# Side-chain chemistry of a minibinder against an EthD domain

The chemical problem at this site was how to cover aromatic and aliphatic side chains, contributed by both helices and strands, while accommodating the polar and acidic groups around them. The target was an EthD domain-containing protein from Actinomycetes, and the binder was a 71-residue helical minibinder.

Target sequence: MIVSRESRSIRRVCPSGRPAARRPVTRHDLRMIKVMFSWRDNPDLGAEECERHYRVVHMRLAREAFDGVPGFVELKYNRVRAATVNDFNRREPRVVVPDIDAWVELYFESAELMQAAFTRPQLQALFDDHPNFMSCDEAANIHVYTVDEDVICSAP

Starting binder: SKLPKDSIRFLVALFQSQALEVAATGGDPDSVDRFMNIIIDFLEEEGGADDPDVKRAVAILRRITRDFHAQ

The predicted pose of the binder on its target:
Amino acid sequence: MIVSRESRSIRRVCPSGRPAARRPVTRHDLRMIKVMFSWRDNPDLGAEECERHYRVVHMRLAREAFDGVPGFVELKYNRVRAATVNDFNRREPRVVVPDIDAWVELYFESAELMQAAFTRPQLQALFDDHPNFMSCDEAANIHVYTVDEDVICSAP
Amino acid sequence: SKLPKDSIRFLVALFQSQALEVAATGGDPDSVDRFMNIIIDFLEEEGGADDPDVKRAVAILRRITRDFHAQ
Repeated sequence: MIVSRESRSIRRVCPSGRPAARRPVTRHDLRMIKVMFSWRDNPDLGAEECERHYRVVHMRLAREAFDGVPGFVELKYNRVRAATVNDFNRREPRVVVPDIDAWVELYFESAELMQAAFTRPQLQALFDDHPNFMSCDEAANIHVYTVDEDVICSAP
Repeated sequence: SKLPKDSIRFLVALFQSQALEVAATGGDPDSVDRFMNIIIDFLEEEGGADDPDVKRAVAILRRITRDFHAQ
């Protein structure tokens, strides 16, 4: 019971001054499995063509490959636009060559569903497409990360 | 091989990462063996059991699993 009859906030400050709505439960709050992998562009094609190909062709192949896959939640593409370092000894930022050119994040409901998804023959078109945007040099190609992600907060 | 080399390399890397995570978190050690067998079955079915890249990957997967259980 809020107690005050008129401006009860005078006698007792109501604790609510913010939206009462609970933050929606998101897929990250359900302890999803996150996998990331990163790569360098194919140097024979250049950055513009690698990004264009990914956006125009590879995204479609990815949508087709993951359509209806049990436990698949989300796939995100991230493109590095610039890399800088803040060097306090030099008192100014420096633009640097990025360590990676792009990365993706994949989310699955469980480890077992992730494992099943990645061992499907239907993914071959995705991997066959890699030379059209990704370095063929094994030292510069695909770094794979399994990630323990926490959401600190979300805006309403 | 009928499989792209990137597919093979990705699966081996993913498996290594998963084995390390299971070790670090105290997860179910049998899950490492199950995932290894899923990958081996896939590589041999789709890439061919006699393919040199598949044979090398299988050997690496078995070594990772052996090392996981030895710790």

All structures and outcomes were computed, and none was tested by experiment. Each design made replacements in the incumbent, the best binder up to that point.

## 1. F10E

F10E made what was likely a much poorer binder than the incumbent. Phe10, on the binder's first helix, had rested against target Phe37, Phe118, Phe127 and Val144. With glutamate, no reliable complex emerged, plausibly because burying a carboxylate among nonpolar groups is costly.

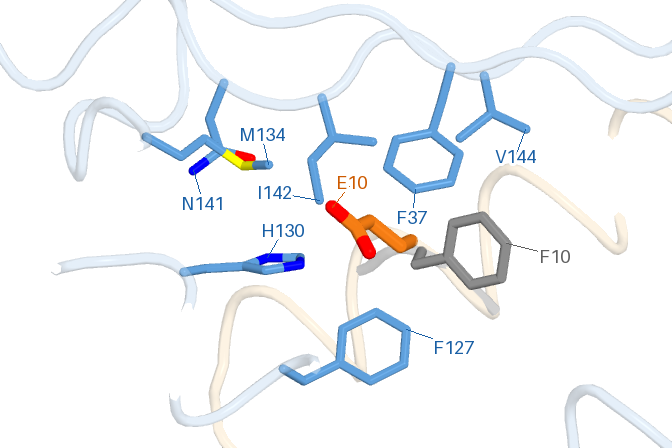
F10E laid onto the earlier pose near target Phe37, Phe127 and Val144, with the old side chain gray, the new one orange and target residues blue. These views use one predicted model apiece and draw its polar contacts as dashes; the text goes by what most predictions agree on, which may be fewer bonds.

## 2. S7Y, L14W, F35Q and F42W

Judged against the incumbent, these replacements diminished predicted binding. Binder Tyr7 hydrogen-bonded to the backbone of target Phe118, but Trp14 gave up leucine's contact with that residue and reached target Val35 and Ala111. Binder Gln35 hydrogen-bonded to target Gln115, while Trp42 lost target Gln124. The pose shifted, stripping several contacts from binder Asp6, and no single cause could be isolated.

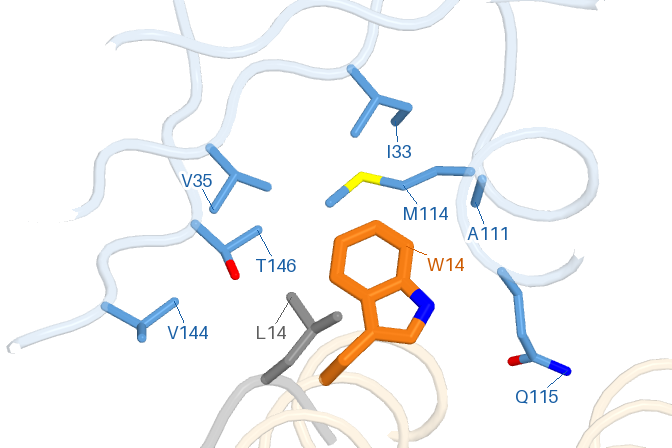
L14W with target Val35, Ala111, Met114 and Gln115.

## 3. S7T, R9Q, Q18M and I38V

The computed effect of this set was strongly unfavorable, and the binder could not be placed with confidence. Methionine could not reproduce binder Gln18's hydrogen bond to target Gln115, and the shorter Gln9 and Val38 may have reached less well toward target Glu138 and Thr119, respectively. Their individual effects remained unresolved.

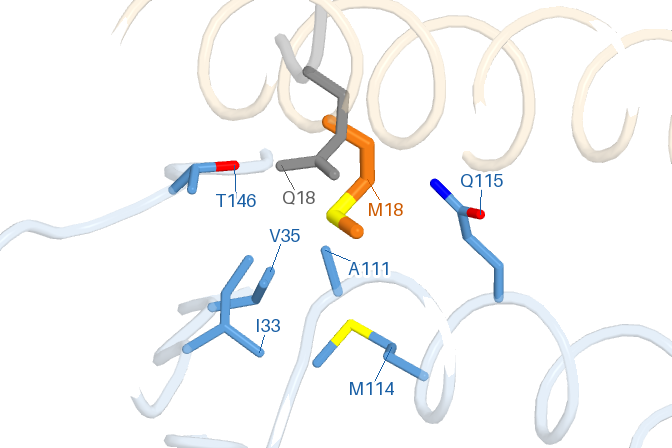
Q18M near target Met114, Gln115 and Thr146.

## 4. F35L

The F35L variant was predicted to bind much more weakly than the incumbent. Phe35, on the binder's second helix, had lain against target Gln115, which leucine only grazed. Binder Leu14 and Ile38 also lost contact with target Phe118 and Thr119, respectively, despite a new salt bridge elsewhere. The broad ring may have helped seat both helices.

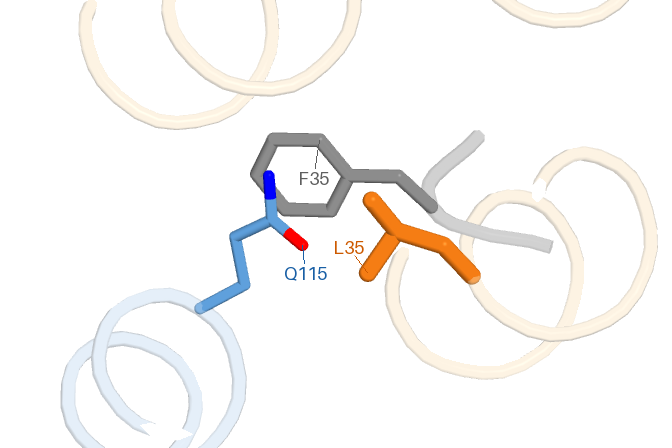
F35L beside target Gln115.

## 5. P4F, S7F, F10I and F35Y

Together, these replacements likely gave a poorer binder. Binder Phe4 reached target His130 and Pro131, Phe7 spread onto target Phe118 and Leu123, and Tyr35 added target Glu112. Binder Ile10 kept its aromatic neighbors but traded target Val144 for Ile142. The pose moved, and the added bulk apparently did not improve the fit.

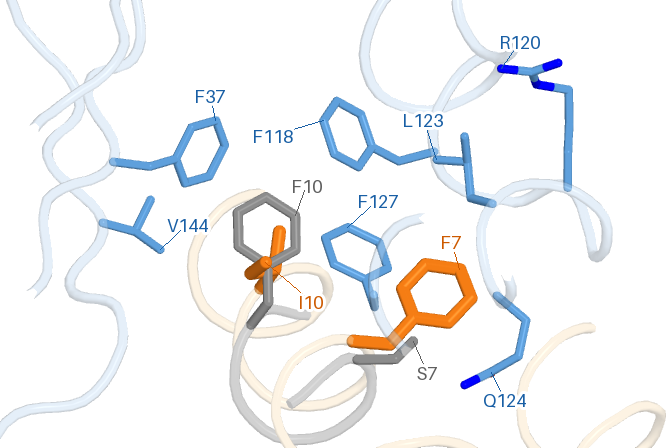
F10I and S7F with target Phe37, Phe118, Leu123 and Phe127.

## 6. F10H

Against the incumbent, F10H greatly diminished modelled binding and left no dependable pose. Histidine retained a flat ring, but a smaller one whose nitrogens probably lacked hydrogen-bond partners among the target's phenylalanines.

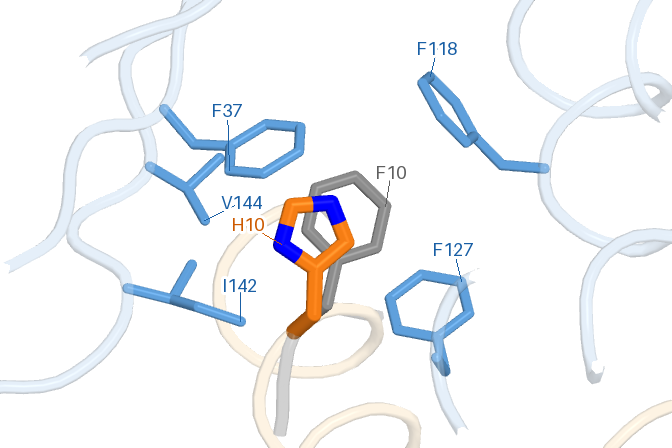
F10H laid onto the earlier pose near target Phe37, Phe118 and Phe127.

## 7. D6Y, S7I, R9H and L11H

This combination was strongly unfavorable for predicted binding. Binder Tyr6 and His11 hydrogen-bonded to the target backbone at Phe127 and Phe118, respectively, and Ile7 still touched target Phe127. However, binder His9 lost arginine's hold on target Glu138 and Asn141. The pose shifted and binder Leu3 and Pro4 lost contacts, which may have outweighed the new bonds.

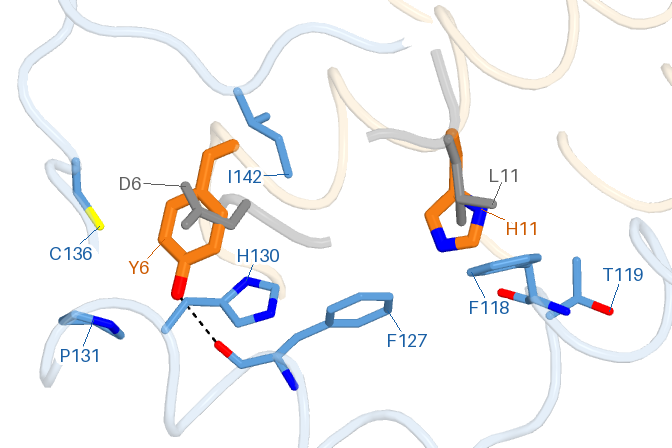
D6Y and L11H with target Phe118, Phe127, His130 and Pro131.

## 8. F10L

The F10L variant was expected to bind far more weakly than the incumbent. Leucine touched the same target residues as phenylalanine, so the identity of its partners did not explain the loss. Hydrophobicity alone seemed insufficient: a large ring probably filled the space better and allowed aromatic packing.

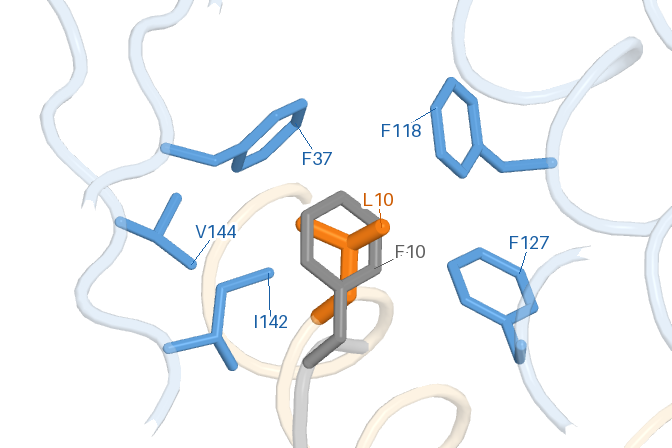
F10L with target Phe37, Phe118, Phe127 and Val144.

## 9. P4Y, F10A, Q18M and I38Q

These replacements likely made a much poorer binder, with no trustworthy pose. Alanine removed the ring of binder Phe10, a plausible cause given the single replacements there, although the other changes could have contributed.

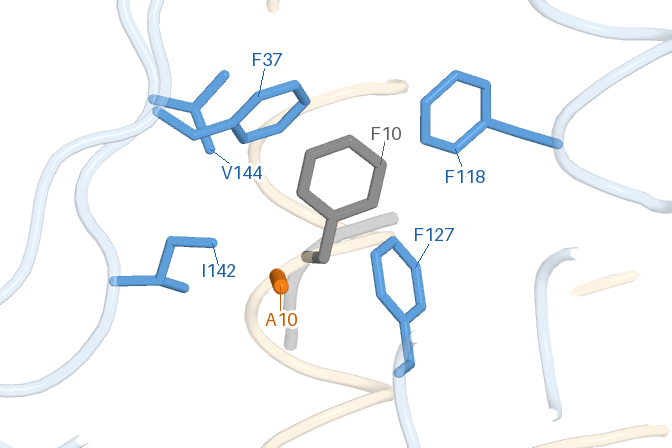
F10A near target Phe37, Phe118 and Phe127.

## 10. E21N

Judged against the incumbent, E21N improved predicted binding and was carried forward. Glu21, on the binder's first helix, had only brushed target Thr146, and asparagine made no persistent contact. Binder Asp6 even lost its hydrogen bond to target Asn141. The contacts did not explain the gain, though removing a charge at the rim may have helped.

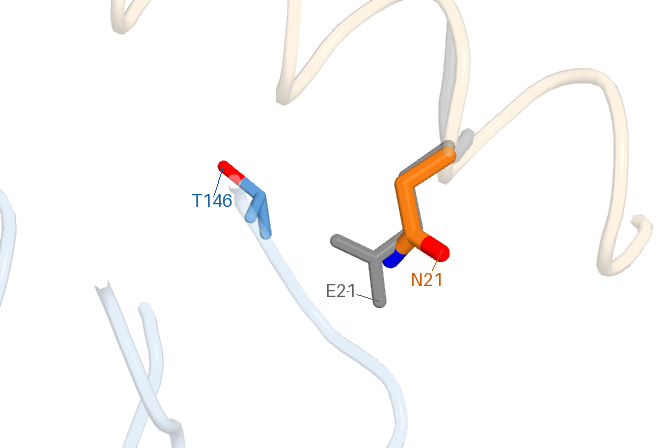
E21N near target Thr146.

## 11. A13S, R34K, F35Y and E46Q

The modelled effect of this set was strongly unfavorable, and no reliable complex formed. Although conservative, the replacements added hydroxyls where binder Ala13 had met target Val144 and binder Phe35 had met target Gln115. Those groups may have been awkward to bury, but neither was tested alone.

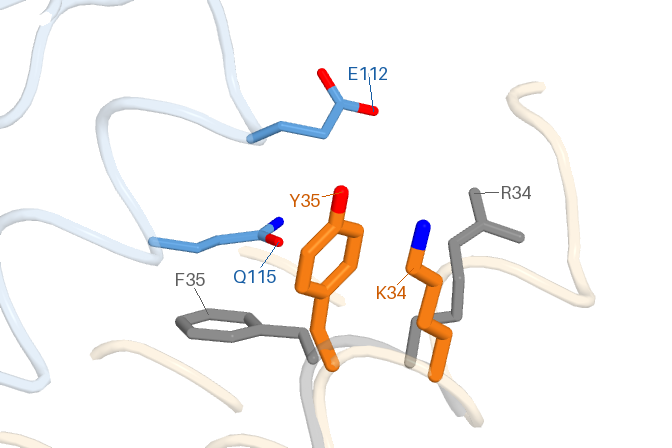
F35Y and R34K laid onto the earlier pose near target Glu112 and Gln115.

## 12. L11Y, L14Y, I39L and F42L

This variant was predicted to bind much more weakly, and its position was uncertain. Both binder leucines had contacted target Phe118, where tyrosines may have been too bulky. F42L also removed the ring lying along target Thr119, Arg120 and Pro121.

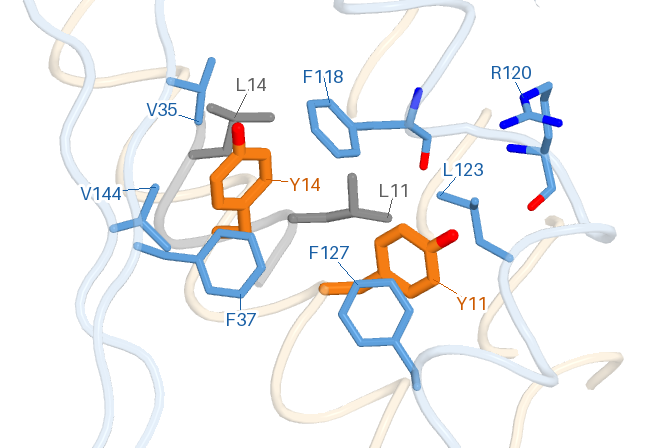
L14Y and L11Y laid onto the earlier pose near target Val35, Phe118 and Val144.

## 13. E46H

E46H likely made a poorer binder than the incumbent. On the binder's second helix, histidine leaned on target Pro121 just as glutamate had. The contacts offered no explanation for the decline.

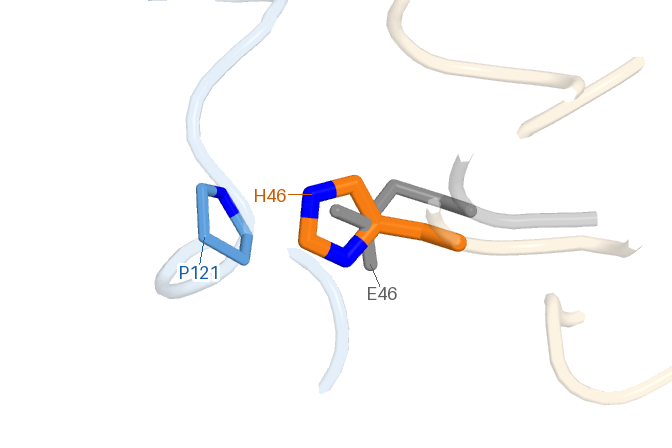
E46H beside target Pro121.

## 14. D6V, A13E, I38L and E46H

Against the incumbent, these replacements improved predicted binding, and all were carried forward. Binder Val6 exchanged aspartate's hydrogen bond to target His130 for nonpolar contacts with target Met134 and Cys136. Binder Glu13 and Leu38 kept their respective target partners, Val144 and Thr119.

The pose shifted, with binder Ser7 now hydrogen-bonding to target His130 and the backbone of Phe127. Binder His46 gained a hydrogen bond to target Gln124 that it had lacked when introduced alone, suggesting that its value depended on context. No replacement could be credited individually.

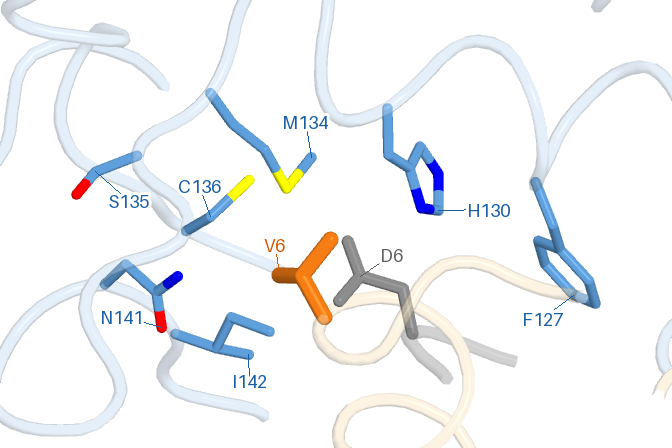
D6V with target His130, Met134 and Cys136.

## 15. E13A, Q18F, L38K and H46E

The predicted effect of this set was unfavorable. Binder Ala13 still met target Val144, and Lys38 added target Gln115. However, binder Phe18 forfeited glutamine's hydrogen bonds to target Gln115 and Thr146, and Glu46 lost the one to target Gln124. Those polar losses plausibly mattered more than the added packing.

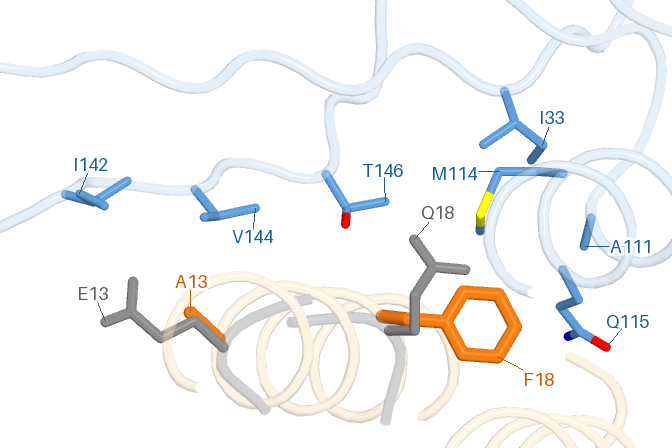
Q18F and E13A with target Ala111, Met114, Gln115 and Val144.

## 16. K55Q

The K55Q variant was expected to bind about as well as the incumbent and was not retained. Neither side chain engaged the target from this position on the binder's third helix.

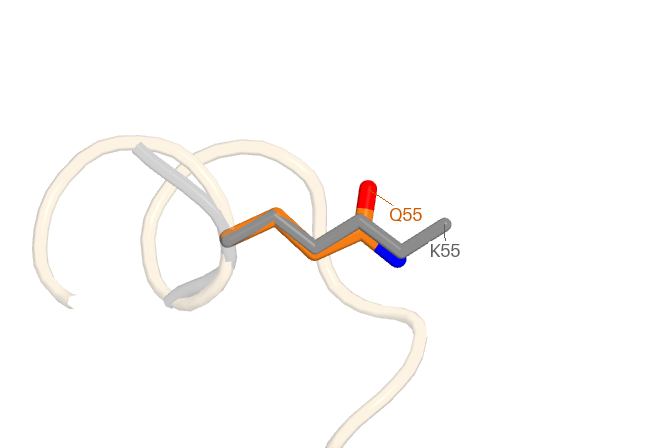
K55Q, with no target residue close enough to be drawn.

## 17. L14K

L14K likely made a far poorer binder, and no convincing pose remained. Binder Leu14 had nestled against target Phe118 and Val144, where lysine's charge would presumably have lost water without gaining a partner.

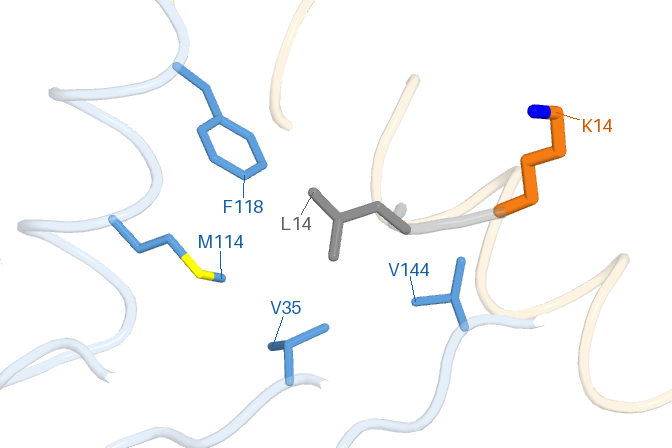
L14K near target Val35, Met114, Phe118 and Val144.

## 18. D30A

Judged against the incumbent, D30A left modelled binding essentially unchanged and was not kept. Neither aspartate nor alanine made lasting target contact from this part of the binder's second helix.

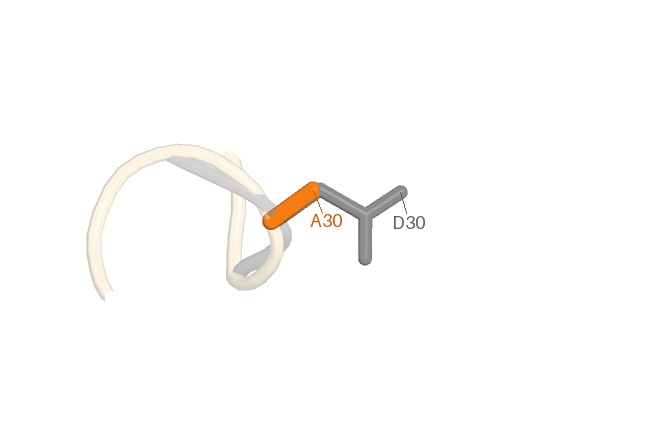
D30A, with no target residue near enough to be shown.

## 19. I60K

The computed effect of I60K was roughly neutral, so the incumbent stood. Neither residue contacted the target from the binder's third helix, which probably explained why a charge was tolerated there.

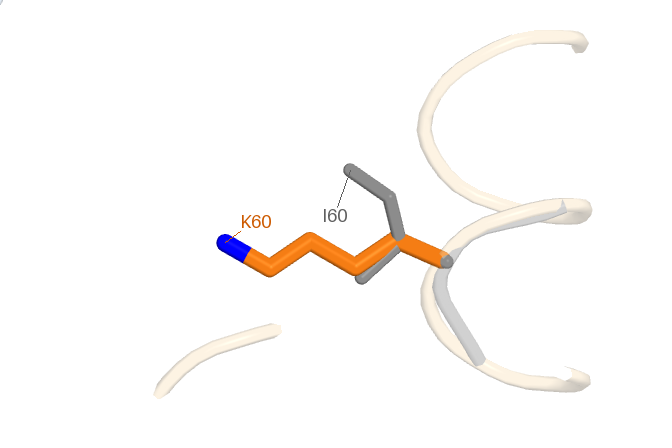
I60K, with no target residue within drawing range.

## The resulting binder

Design 14 was the best overall, carrying D6V, A13E, E21N, I38L and E46H. Its interface was modelled confidently, and it was predicted to bind far better than the starting binder.

Final binder: SKLPKVSIRFLVELFQSQALNVAATGGDPDSVDRFMNLIIDFLEEHGGADDPDVKRAVAILRRITRDFHAQ

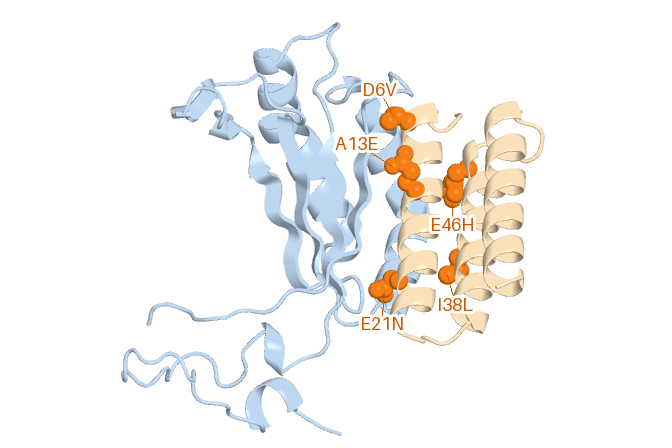
The whole final complex, with the target pale blue, the binder pale orange and side chains differing from the start as orange spheres.

## What the target wanted from a binder

The predictions favored a nonpolar center on the binder's first helix: Phe10 against target Phe37, Phe118, Phe127 and Val144, with Leu14 alongside. On the second helix, they favored Phe35 over leucine against target Gln115. Binder Phe42 covered target Thr119 through Phe127, though it was never varied alone.

Around that center, the best model used hydrogen-bonding side chains: binder Ser7 to target His130, Ser17 to Thr146, Gln18 to Gln115 and Thr146, and His46 to Gln124. Neutral asparagine was favored over glutamate at binder position 21, while Val6, Glu13, Leu38 and His46 were supported only as a set.

The predictions argued against charge at binder positions 10 and 14, smaller or more polar substitutes for Phe10, and adding several bulky rings at once. Replacements at binder positions 30, 55 and 60, away from the interface, made little predicted difference.